The target was a bacterial toxin of the RelE/ParE family, from a type II toxin-antitoxin system: MYEVIFTRRARKAMSRYPRREYERVLQAIEGLAEDPRPAGARKMRGTGHLEERRIRVGRDYRVIYRIDDEAQDVLILEAGHRQGIY

The starting binder was a nanobody (VHH) of 121 residues: EVQLVESGGGLVQAGGFLRLSCELRGSTISSYTMAWFRQAPGKEREFVAGMDPDGDSLEFVKGRFTISRDNAKSTVYLQMSSLKPEDTAIYFCARAKGSLISITPSAFDYWGRGTQVTVSS

Structure prediction before any mutation:
């Protein structure tokens, strides 16, 4: 399983969510530990063992994260409303 | 033995305010995430507010409830304002190790008995 690591930026953004959206986004992020490349995750950039992807959570939220296959971790770079992130 | 003791609940008119207290006995709170949950009749226990050891907080009752802590007294507080009838519930204090990430009840290892808050219209 991959270790999920939150940046301070991502934690701060998530702290502003309504409770329901916080739970939905967190559940999606926790799923990345078991499968960092779920169906619907869009590759943003990177090759080899470092790769950035984006997942959609509901209609309005997106999470941008980086996969490090060698370190076996997922770094949550950004979380937010679709209009405020990629 | 670790024990969480809530106080400050009661009956209050809509628009009023209360401050809940939760004392951790048998340990300090300085290294723990402390949180408040509430449970209304017929509903599941839900996260209200929490604060991790670094002082980062989550507060889901928009601008009405504020969590704070006093490490010297091993006490965490919930300041409740602009109270509404839908805030009526038993309020529980809870403790967890580590950063405040999960807001599910299973993430918390110790619980108080709860204090009743009743808001009348």
């Amino acid at each position: 399983m991959y270790e999920v690591i939150f940046t301070r930026r991502a934690r701060k953004a998530m702290s502003r969510y309504p409770r329901r959206e916080y739970e939905r986004v967190l559940q999606a992020i926790e799923g990345l530990a078991e499968d960092p490349r779920p169906a619907g995750a869009r590759k943003m950039r990177g090759t080899g063992h470092l790769e950035e992807r984006r997942i959609r959570v509901g209609r309005d939220y997106r999470v941008i994260y980086r996969i490090d296959d060698e370190a076996q971790d997922v770094l949550i770079l950004e979380a937010g409303h679709r209009q405020g992130i990629y | 033995e670790v024990q969480l003791v809530e106080s400050g609940g009661g009956l209050v008119q809509a628009g009023g305010f209360l401050r809940l207290s939760c004392e951790l006995r048998g340990s300090t709170i300085s290294s723990y995430t402390m949180a408040w949950f509430r449970q209304a009749p017929g509903k599941e226990r839900e996260f209200v507010a929490g604060m991790d050891p670094d002082g980062d907080s989550l507060e889901f009752v928009k601008g009405r409830f504020t969590i704070s802590r006093d490490n010297a007294k091993s006490t965490v507080y919930l300041q409740m304002s602009s109270l509404k009838p839908e805030d009526t519930a038993i309020y529980f204090c809870a403790r967890a190790k580590g950063s405040l990430i999960s807001i599910t009840p299973s993430a918390f290892d110790y619980w108080g008995r709860g204090t009743q808050v009743t808001v009348s219209s």

Residues are numbered sequentially along each chain, not by an antibody scheme. All structures and binding effects described here were predicted by computation, and none was measured.

The site was a largely helical face of the target that mixed charged side chains with a hydrophobic patch. In the binder's CDR2, D52 formed a salt bridge with target R11, and L58 lay against target S15 and Y22. In CDR3, I101 rested on target F6, R11 and L26, and I103 on target Y22 and E23. Backbone hydrogen bonds linked binder L100 to target R11 and binder I101 to target Y22. From the framework, E46 paired with target R19, while F60 covered target P18, R19 and Y22.

Each trial added substitutions to the best design so far, called the reference, and was judged against it.

## Trial 1: L58M, I101V, S102Q

Per the model, L58M, I101V and S102Q probably left recognition of the target intact. M58 covered target S15 and Y22 as leucine had. The shorter V101 lost target L26 but kept its other contacts, while Q102 reached a hydrogen bond with target E30. Binder S99 gained contact with target R11, and binder F60 lost target P18. Gains and losses may have cancelled, and the starting design remained the reference.

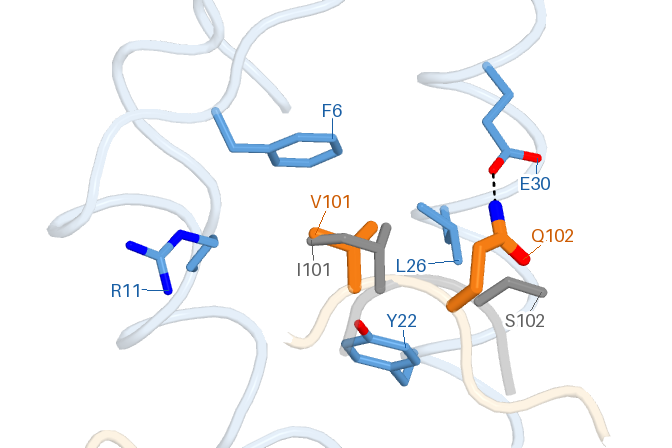
I101V and S102Q near target F6, R11, Y22, L26 and E30, with old side chains gray, new ones orange and target residues blue. Throughout, dashed lines are the polar contacts of just the one model drawn; the text follows the consensus of the predictions, so the two can differ.

## Trial 2: D56N, I103L

The D56N, I103L variant looked like a worse binder than the reference in the prediction, and was dropped. D56 had only grazed target R11, whereas I103 had sat against target Y22 and E23. No reliable pose emerged. Removing a negative charge near an arginine or moving a side-chain branch could each have been costly.

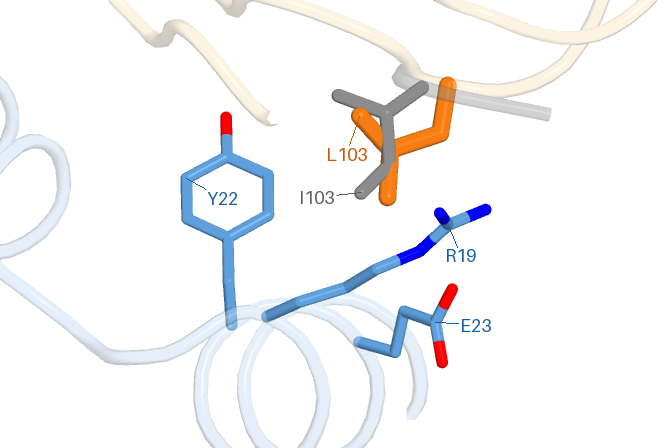
I103L beside target R19, Y22 and E23.

## Trial 3: D52E, D56W, I101L

With D52E, D56W and I101L, the binder was predicted to engage the target less strongly than the reference did. E52 kept the salt bridge to target R11, and W56 lay against that arginine. L101 still met target F6 and L26 but lost R11 and the backbone hydrogen bond to Y22, and binder F60 left target P18. Leucine may have fitted less well than the β-branched isoleucine, though it was not tested alone.

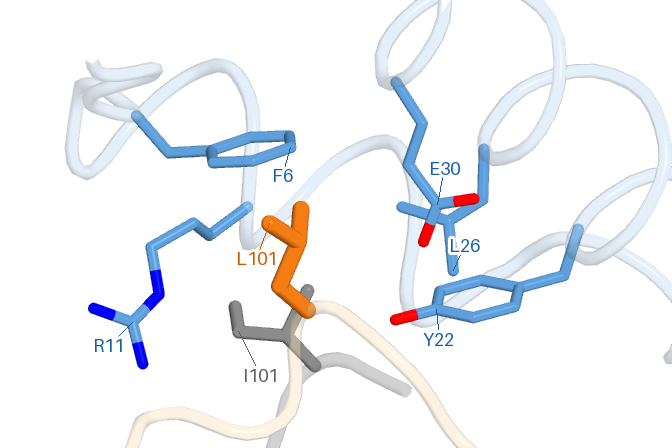
I101L among target F6, R11, Y22, L26 and E30.

## Trial 4: L58A, G98R, T104S

Were the binder to take on L58A, G98R and T104S, the expected result would be a large loss of binding. The variant could not be placed with confidence. Alanine removed most of the side chain that had covered target S15 and Y22. Neither G98 nor T104 had touched the target steadily, but replacing them might have reshaped CDR3.

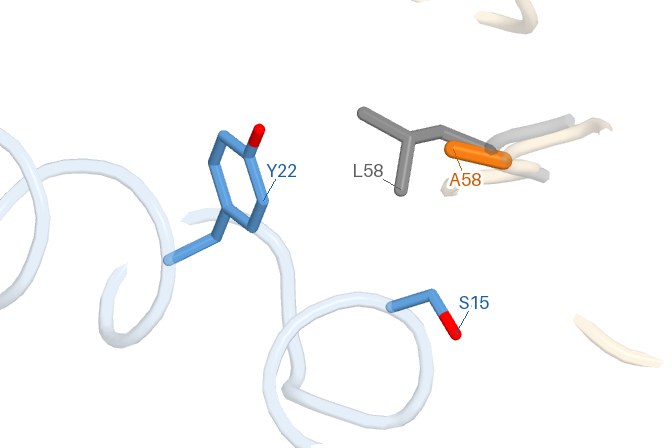
L58A near target S15 and Y22, with the variant laid onto the reference pose.

## Trial 5: S99Y, I101V, I103P

Set against the reference, S99Y, I101V and I103P gave far worse predicted binding, with no dependable pose. Valine at 101 had been tolerated in trial 1, in different company, so suspicion fell more on the other two. Tyrosine added bulk where serine had skimmed target R11, and proline constrained the backbone where isoleucine had met target Y22 and E23.

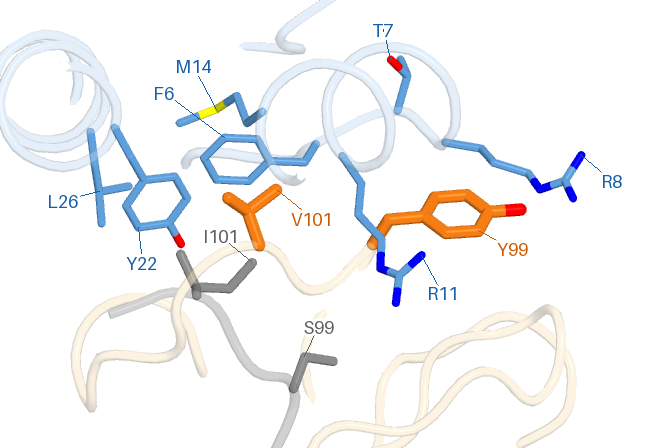
I101V and S99Y near target F6, R8, R11, Y22 and L26.

## Trial 6: D56E, L58D

Per the model, D56E and L58D probably impaired recognition severely. No convincing complex was found. D56E only lengthened an acid near target R11, but L58D put a charge where leucine had covered target S15 and Y22. Burying a carboxylate against an aromatic ring is generally unfavorable, which made L58D the likelier cause.

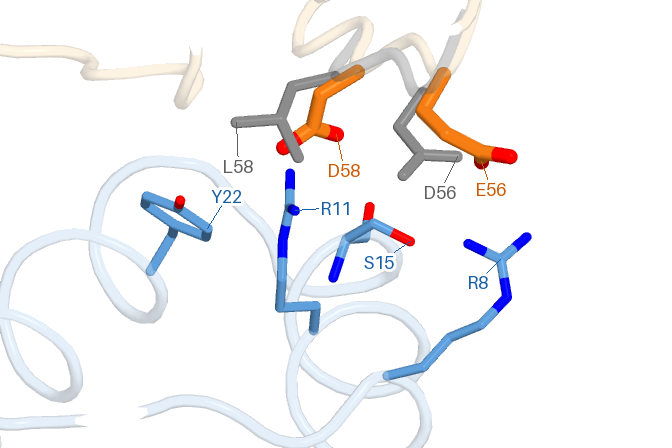
L58D and D56E, overlaid on the reference pose, with target R8, R11, S15 and Y22.

## Trial 7: T33S, D56V

The T33S, D56V variant looked like a better binder than the reference in the model. Where D56 had hardly reached target R11, V56 nestled against both R11 and K12. The long aliphatic stems of arginine and lysine can accept a small hydrophobic partner, which may explain the gain. Binder D54 also acquired a salt bridge to target R11 and a backbone hydrogen bond to target R8, and binder S99 met R11, although binder E46 lost its bridge to target R19.

Position 33, in CDR1, made no steady contact before or after, but an indirect contribution could not be excluded. Both substitutions were carried forward in the new reference.

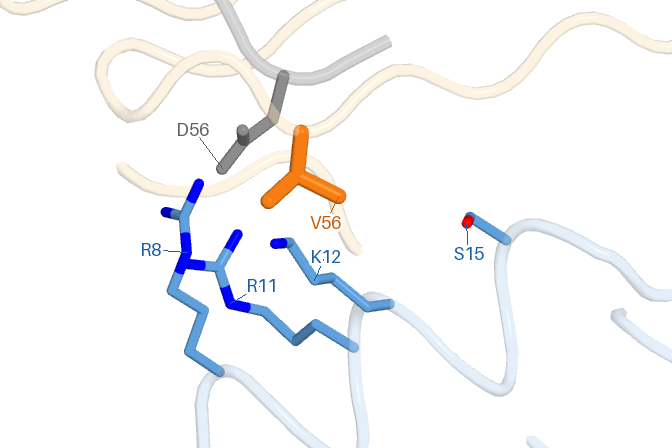
D56V beside target R8, R11, K12 and S15.

## Trial 8: V56D, L100S, I101Y

The V56D, L100S, I101Y variant was computed to engage the target far less strongly than the reference did. Its placement was uncertain, leaving only the old contacts as a guide. It gave up the valine on target R11 and K12, put a polar residue at 100, which had been brushing target Y22, and brought a large ring to the spot where I101 had fitted against target F6, R11 and L26.

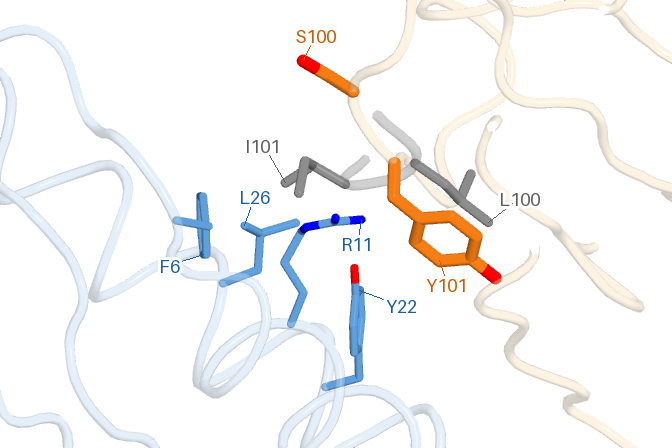
I101Y and L100S, overlaid on the reference pose, with target F6, R11, Y22 and L26.

## Trial 9: D52E, I101M, I103Y

Were the binder to adopt D52E, I101M and I103Y, the predicted result would be a loss of binding. E52 kept its bridge to target R11 and also leaned on it. M101 extended its packing to target M14 and Y22, and Y103 added a hydrogen bond to target E23. Only the contact between binder S99 and target R11 disappeared, so the contacts did not readily explain the decline.

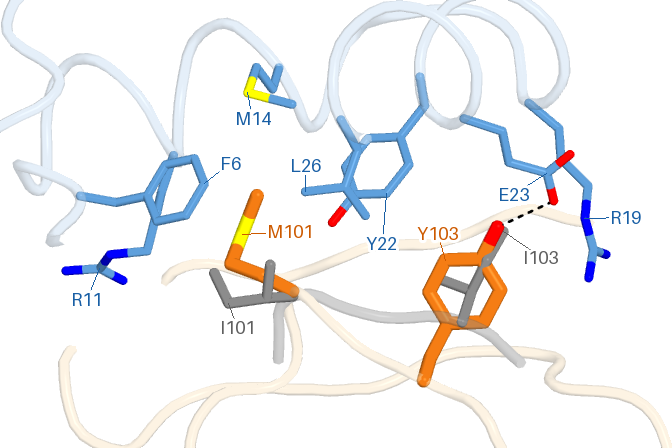
I101M and I103Y among target F6, R11, M14, Y22, E23 and L26.

## Trial 10: V56A, L100F, I101V

Compared with the reference, V56A, L100F and I101V came out far worse in predicted binding, and no pose could be trusted. Two packing side chains had been shortened, one facing target R11 and K12 and the other target F6, R11 and L26, while position 100 had grown. Lost packing and crowding were both plausible.

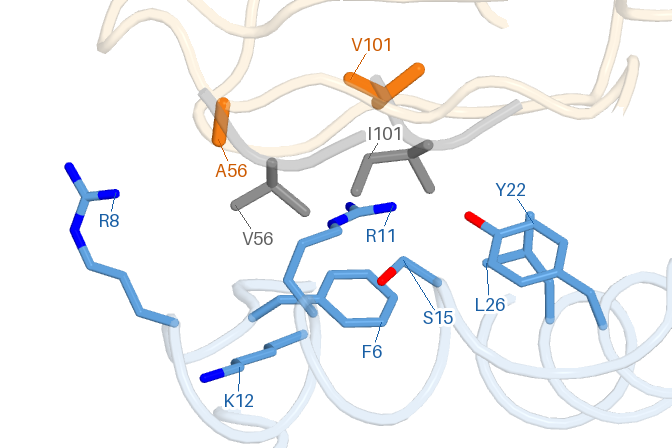
I101V and V56A near target F6, R11, K12, Y22 and L26.

## Trial 11: S57T, G98R

Per the model, S57T and G98R probably weakened recognition greatly. The variant had no well-defined pose. S57 had only brushed target S15 and G98 had made no steady contact, so their contacts offered little explanation. One possibility was that this CDR3 could not accommodate arginine in place of a small, flexible glycine.

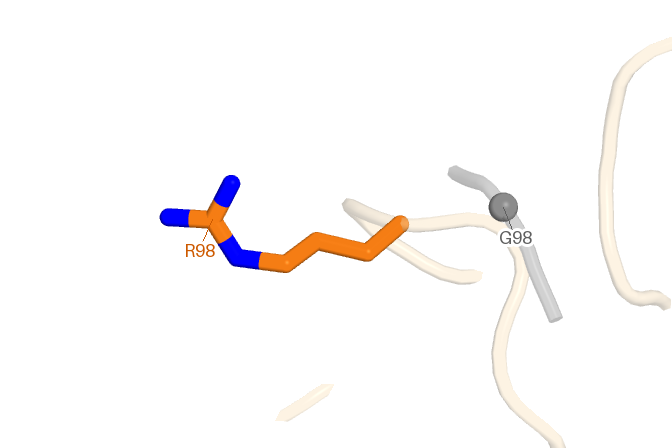
G98R, overlaid on the reference pose, with no target residue close enough to draw.

## Trial 12: D54Y, L58I, L100F

The D54Y, L58I, L100F variant looked like a far worse binder than the reference in the prediction. Y54 lay on target R11 but lacked the aspartate's salt bridge to it and the backbone hydrogen bond to target R8. I58 kept leucine's contacts. F100 spread over target F6, M14, Y22 and L26, while binder I101 lost target F6 and R11, and binder S99 lost R11. The new ring seemed to compete with its neighbor for one patch, and the missing charge may have added to the cost.

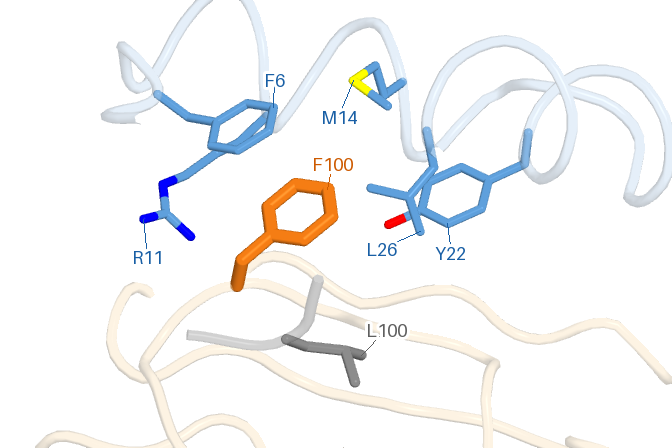
L100F among target F6, R11, M14, Y22 and L26.

## Trial 13: D52E, I101L

With D52E and I101L, the modelled binder engaged the target far less strongly than the reference did. E52 still bridged to target R11, though binder S99 lost that residue. L101 kept the backbone hydrogen bond to target Y22 but no longer packed against F6, R11 or L26. As in trial 3, shape at 101 appeared important, but D52E was present both times and could have shared the blame.

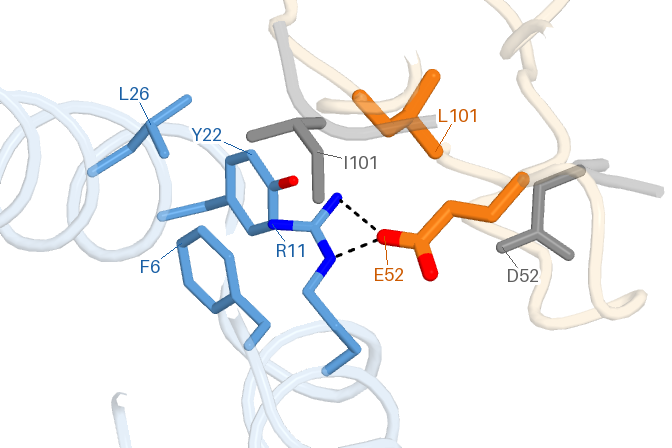
I101L and D52E near target F6, R11, Y22 and L26.

## Trial 14: D54N, L100M, I101T

Were the binder to carry D54N, L100M and I101T, a large loss of binding would be expected. No reliable arrangement emerged. Asparagine removed the charge that had paired with target R11, and threonine brought a hydroxyl to the hydrophobic patch at target F6 and L26. Either might have mattered more than the change at the lightly engaged position 100.

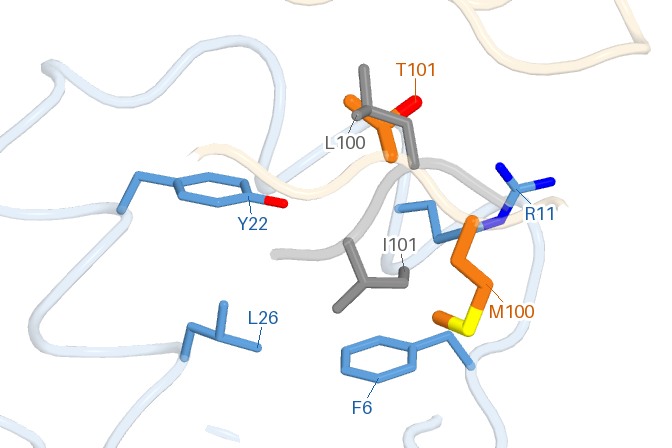
I101T and L100M, overlaid on the reference pose, with target F6, R11, Y22 and L26.

## Trial 15: D52R, L58I

Relative to the reference, D52R and L58I were predicted to bind far worse, and the pose was unresolved. D52R turned a salt-bridge partner of target R11 into a like charge, making repulsion a natural inference. Isoleucine at 58 had kept contact with target S15 and Y22 in trial 12, but that did not prove it harmless.

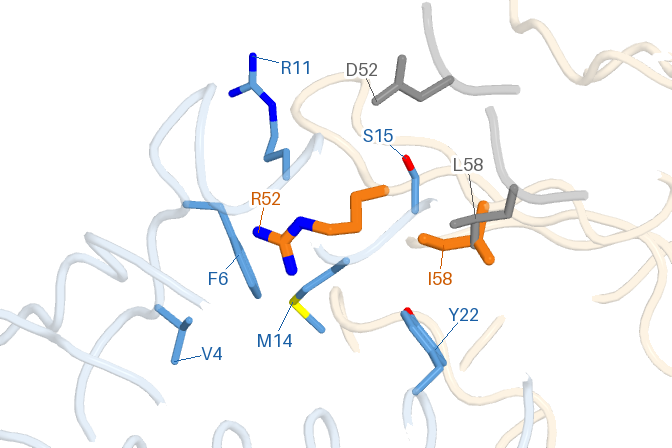
L58I and D52R near target F6, R11, M14, S15 and Y22.

## Trial 16: V56F, L58I, I101M

Per the model, V56F, L58I and I101M probably impaired recognition. F56 kept target R11 but traded K12 for S15, while I58 lost target S15 and retained Y22. M101 held only target F6 and the backbone hydrogen bond to Y22. Binder E46 regained its bridge to target R19, but binder D54 and S99 lost contacts with target R8 and R11, respectively. These scattered losses seemed to outweigh the gains.

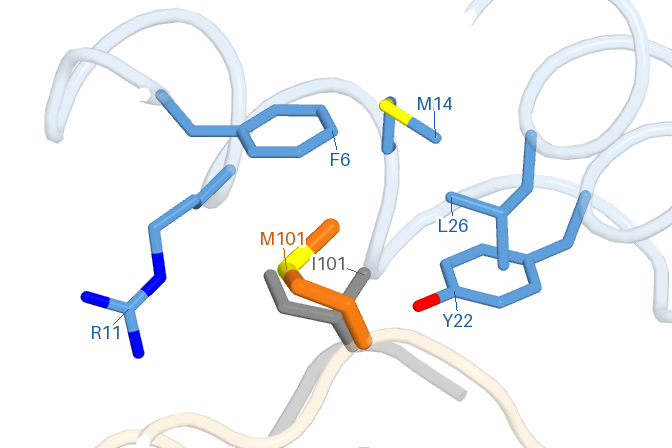
I101M among target F6, R11, M14, Y22 and L26.

## Trial 17: V56P, L58I

The V56P, L58I variant looked like a far worse binder than the reference in the model, which could not place it reliably. Proline may have distorted the stretch of CDR2 that had met target R11, K12, S15 and Y22. Every variant containing L58I had also fared poorly, although none carried it alone.

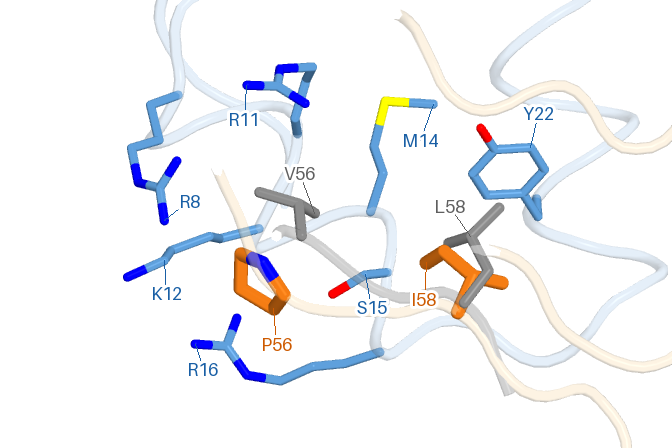
L58I and V56P, overlaid on the reference pose, near target R11, K12, S15 and Y22.

## Trial 18: S102T, I103E

The S102T, I103E variant was predicted to engage the target far less strongly than the reference did, and it had no credible pose. S102 had scarcely reached target L26, whereas I103 had rested on target Y22 and E23. Glutamate there probably sacrificed hydrophobic packing while setting one acid beside another.

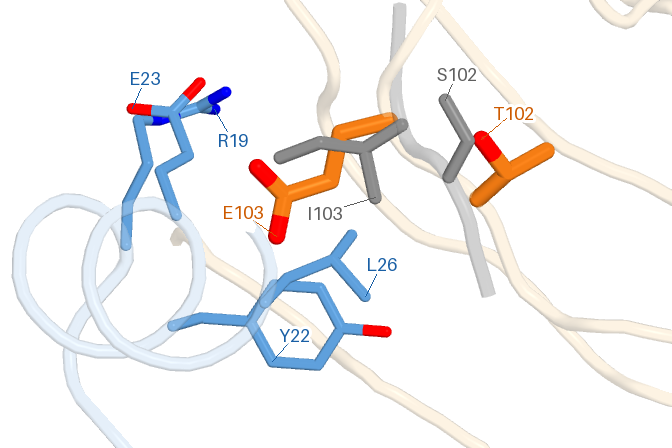
I103E and S102T, overlaid on the reference pose, with target R19, Y22, E23 and L26.

## Trial 19: S57T, A96G, G98R

Were the binder to take on S57T, A96G and G98R, the predicted result would be an improvement in binding. T57 only brushed target S15, as serine had, positions 96 and 98 still made no steady contact, and binder S99 lost target R11. The contacts therefore did not explain the gain.

Trial 11 had applied S57T and G98R to the same reference with a far worse result, so A96G made the difference in this background. Glycine at 96 may have supplied room or flexibility for R98, though its effect alone was unknown. All three substitutions were kept.

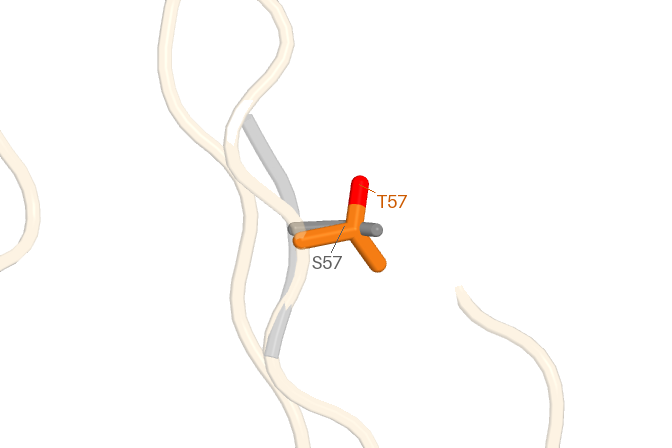
S57T, with no target residue close enough to draw.

## The final design

The best design came from trial 19 and carried T33S, D56V, S57T, A96G and G98R: EVQLVESGGGLVQAGGFLRLSCELRGSTISSYSMAWFRQAPGKEREFVAGMDPDGVTLEFVKGRFTISRDNAKSTVYLQMSSLKPEDTAIYFCARGKRSLISITPSAFDYWGRGTQVTVSS

It was predicted to bind far better than the starting nanobody, with moderate confidence in the interface. In that complex, binder D54 bridged to both target R8 and R11, and backbone hydrogen bonds joined binder G55 to target K12 and binder F47 to target R19.

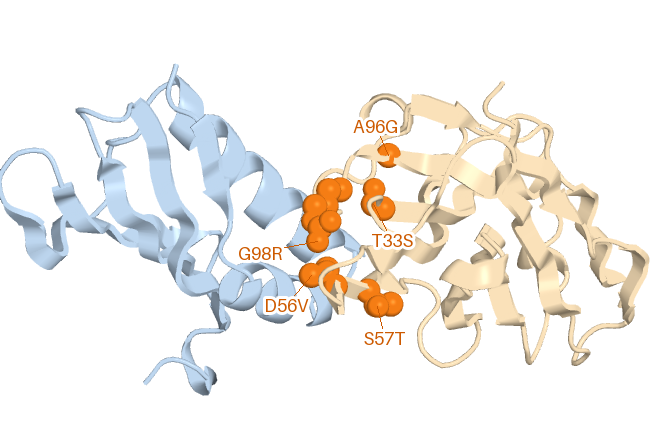
The whole final complex, with the target pale blue, the binder pale orange and side chains that differ from the start as orange spheres.

## What the target wants from a binder

The predictions favored acidic side chains at binder positions 52 and 54, both aspartate, facing target R11 and, for D54, R8. Beside them they favored a compact hydrophobic valine at 56 against target R11, although it arrived together with T33S.

Around target Y22, they favored hydrophobic cover from binder L58, F60 and I103, with I101 resting on target F6 and L26 and making a backbone hydrogen bond to Y22. Shape appeared to count as much as hydrophobicity. Methionine at 58 and valine at 101 were tolerated in one combination, but no variant altered at 58, 101 or 103 improved, even when it added contacts.

Because substitutions came in groups, the things to avoid remained inferences. The predictions disfavored variants with a positive charge at 52, no charge at 54, an acid at 58 or 103, proline at 56 or 103, an aromatic ring at 100, or leucine, methionine or a polar residue at 101. They accepted arginine at 98 only alongside glycine at 96, so residues away from the interface were best judged in combination.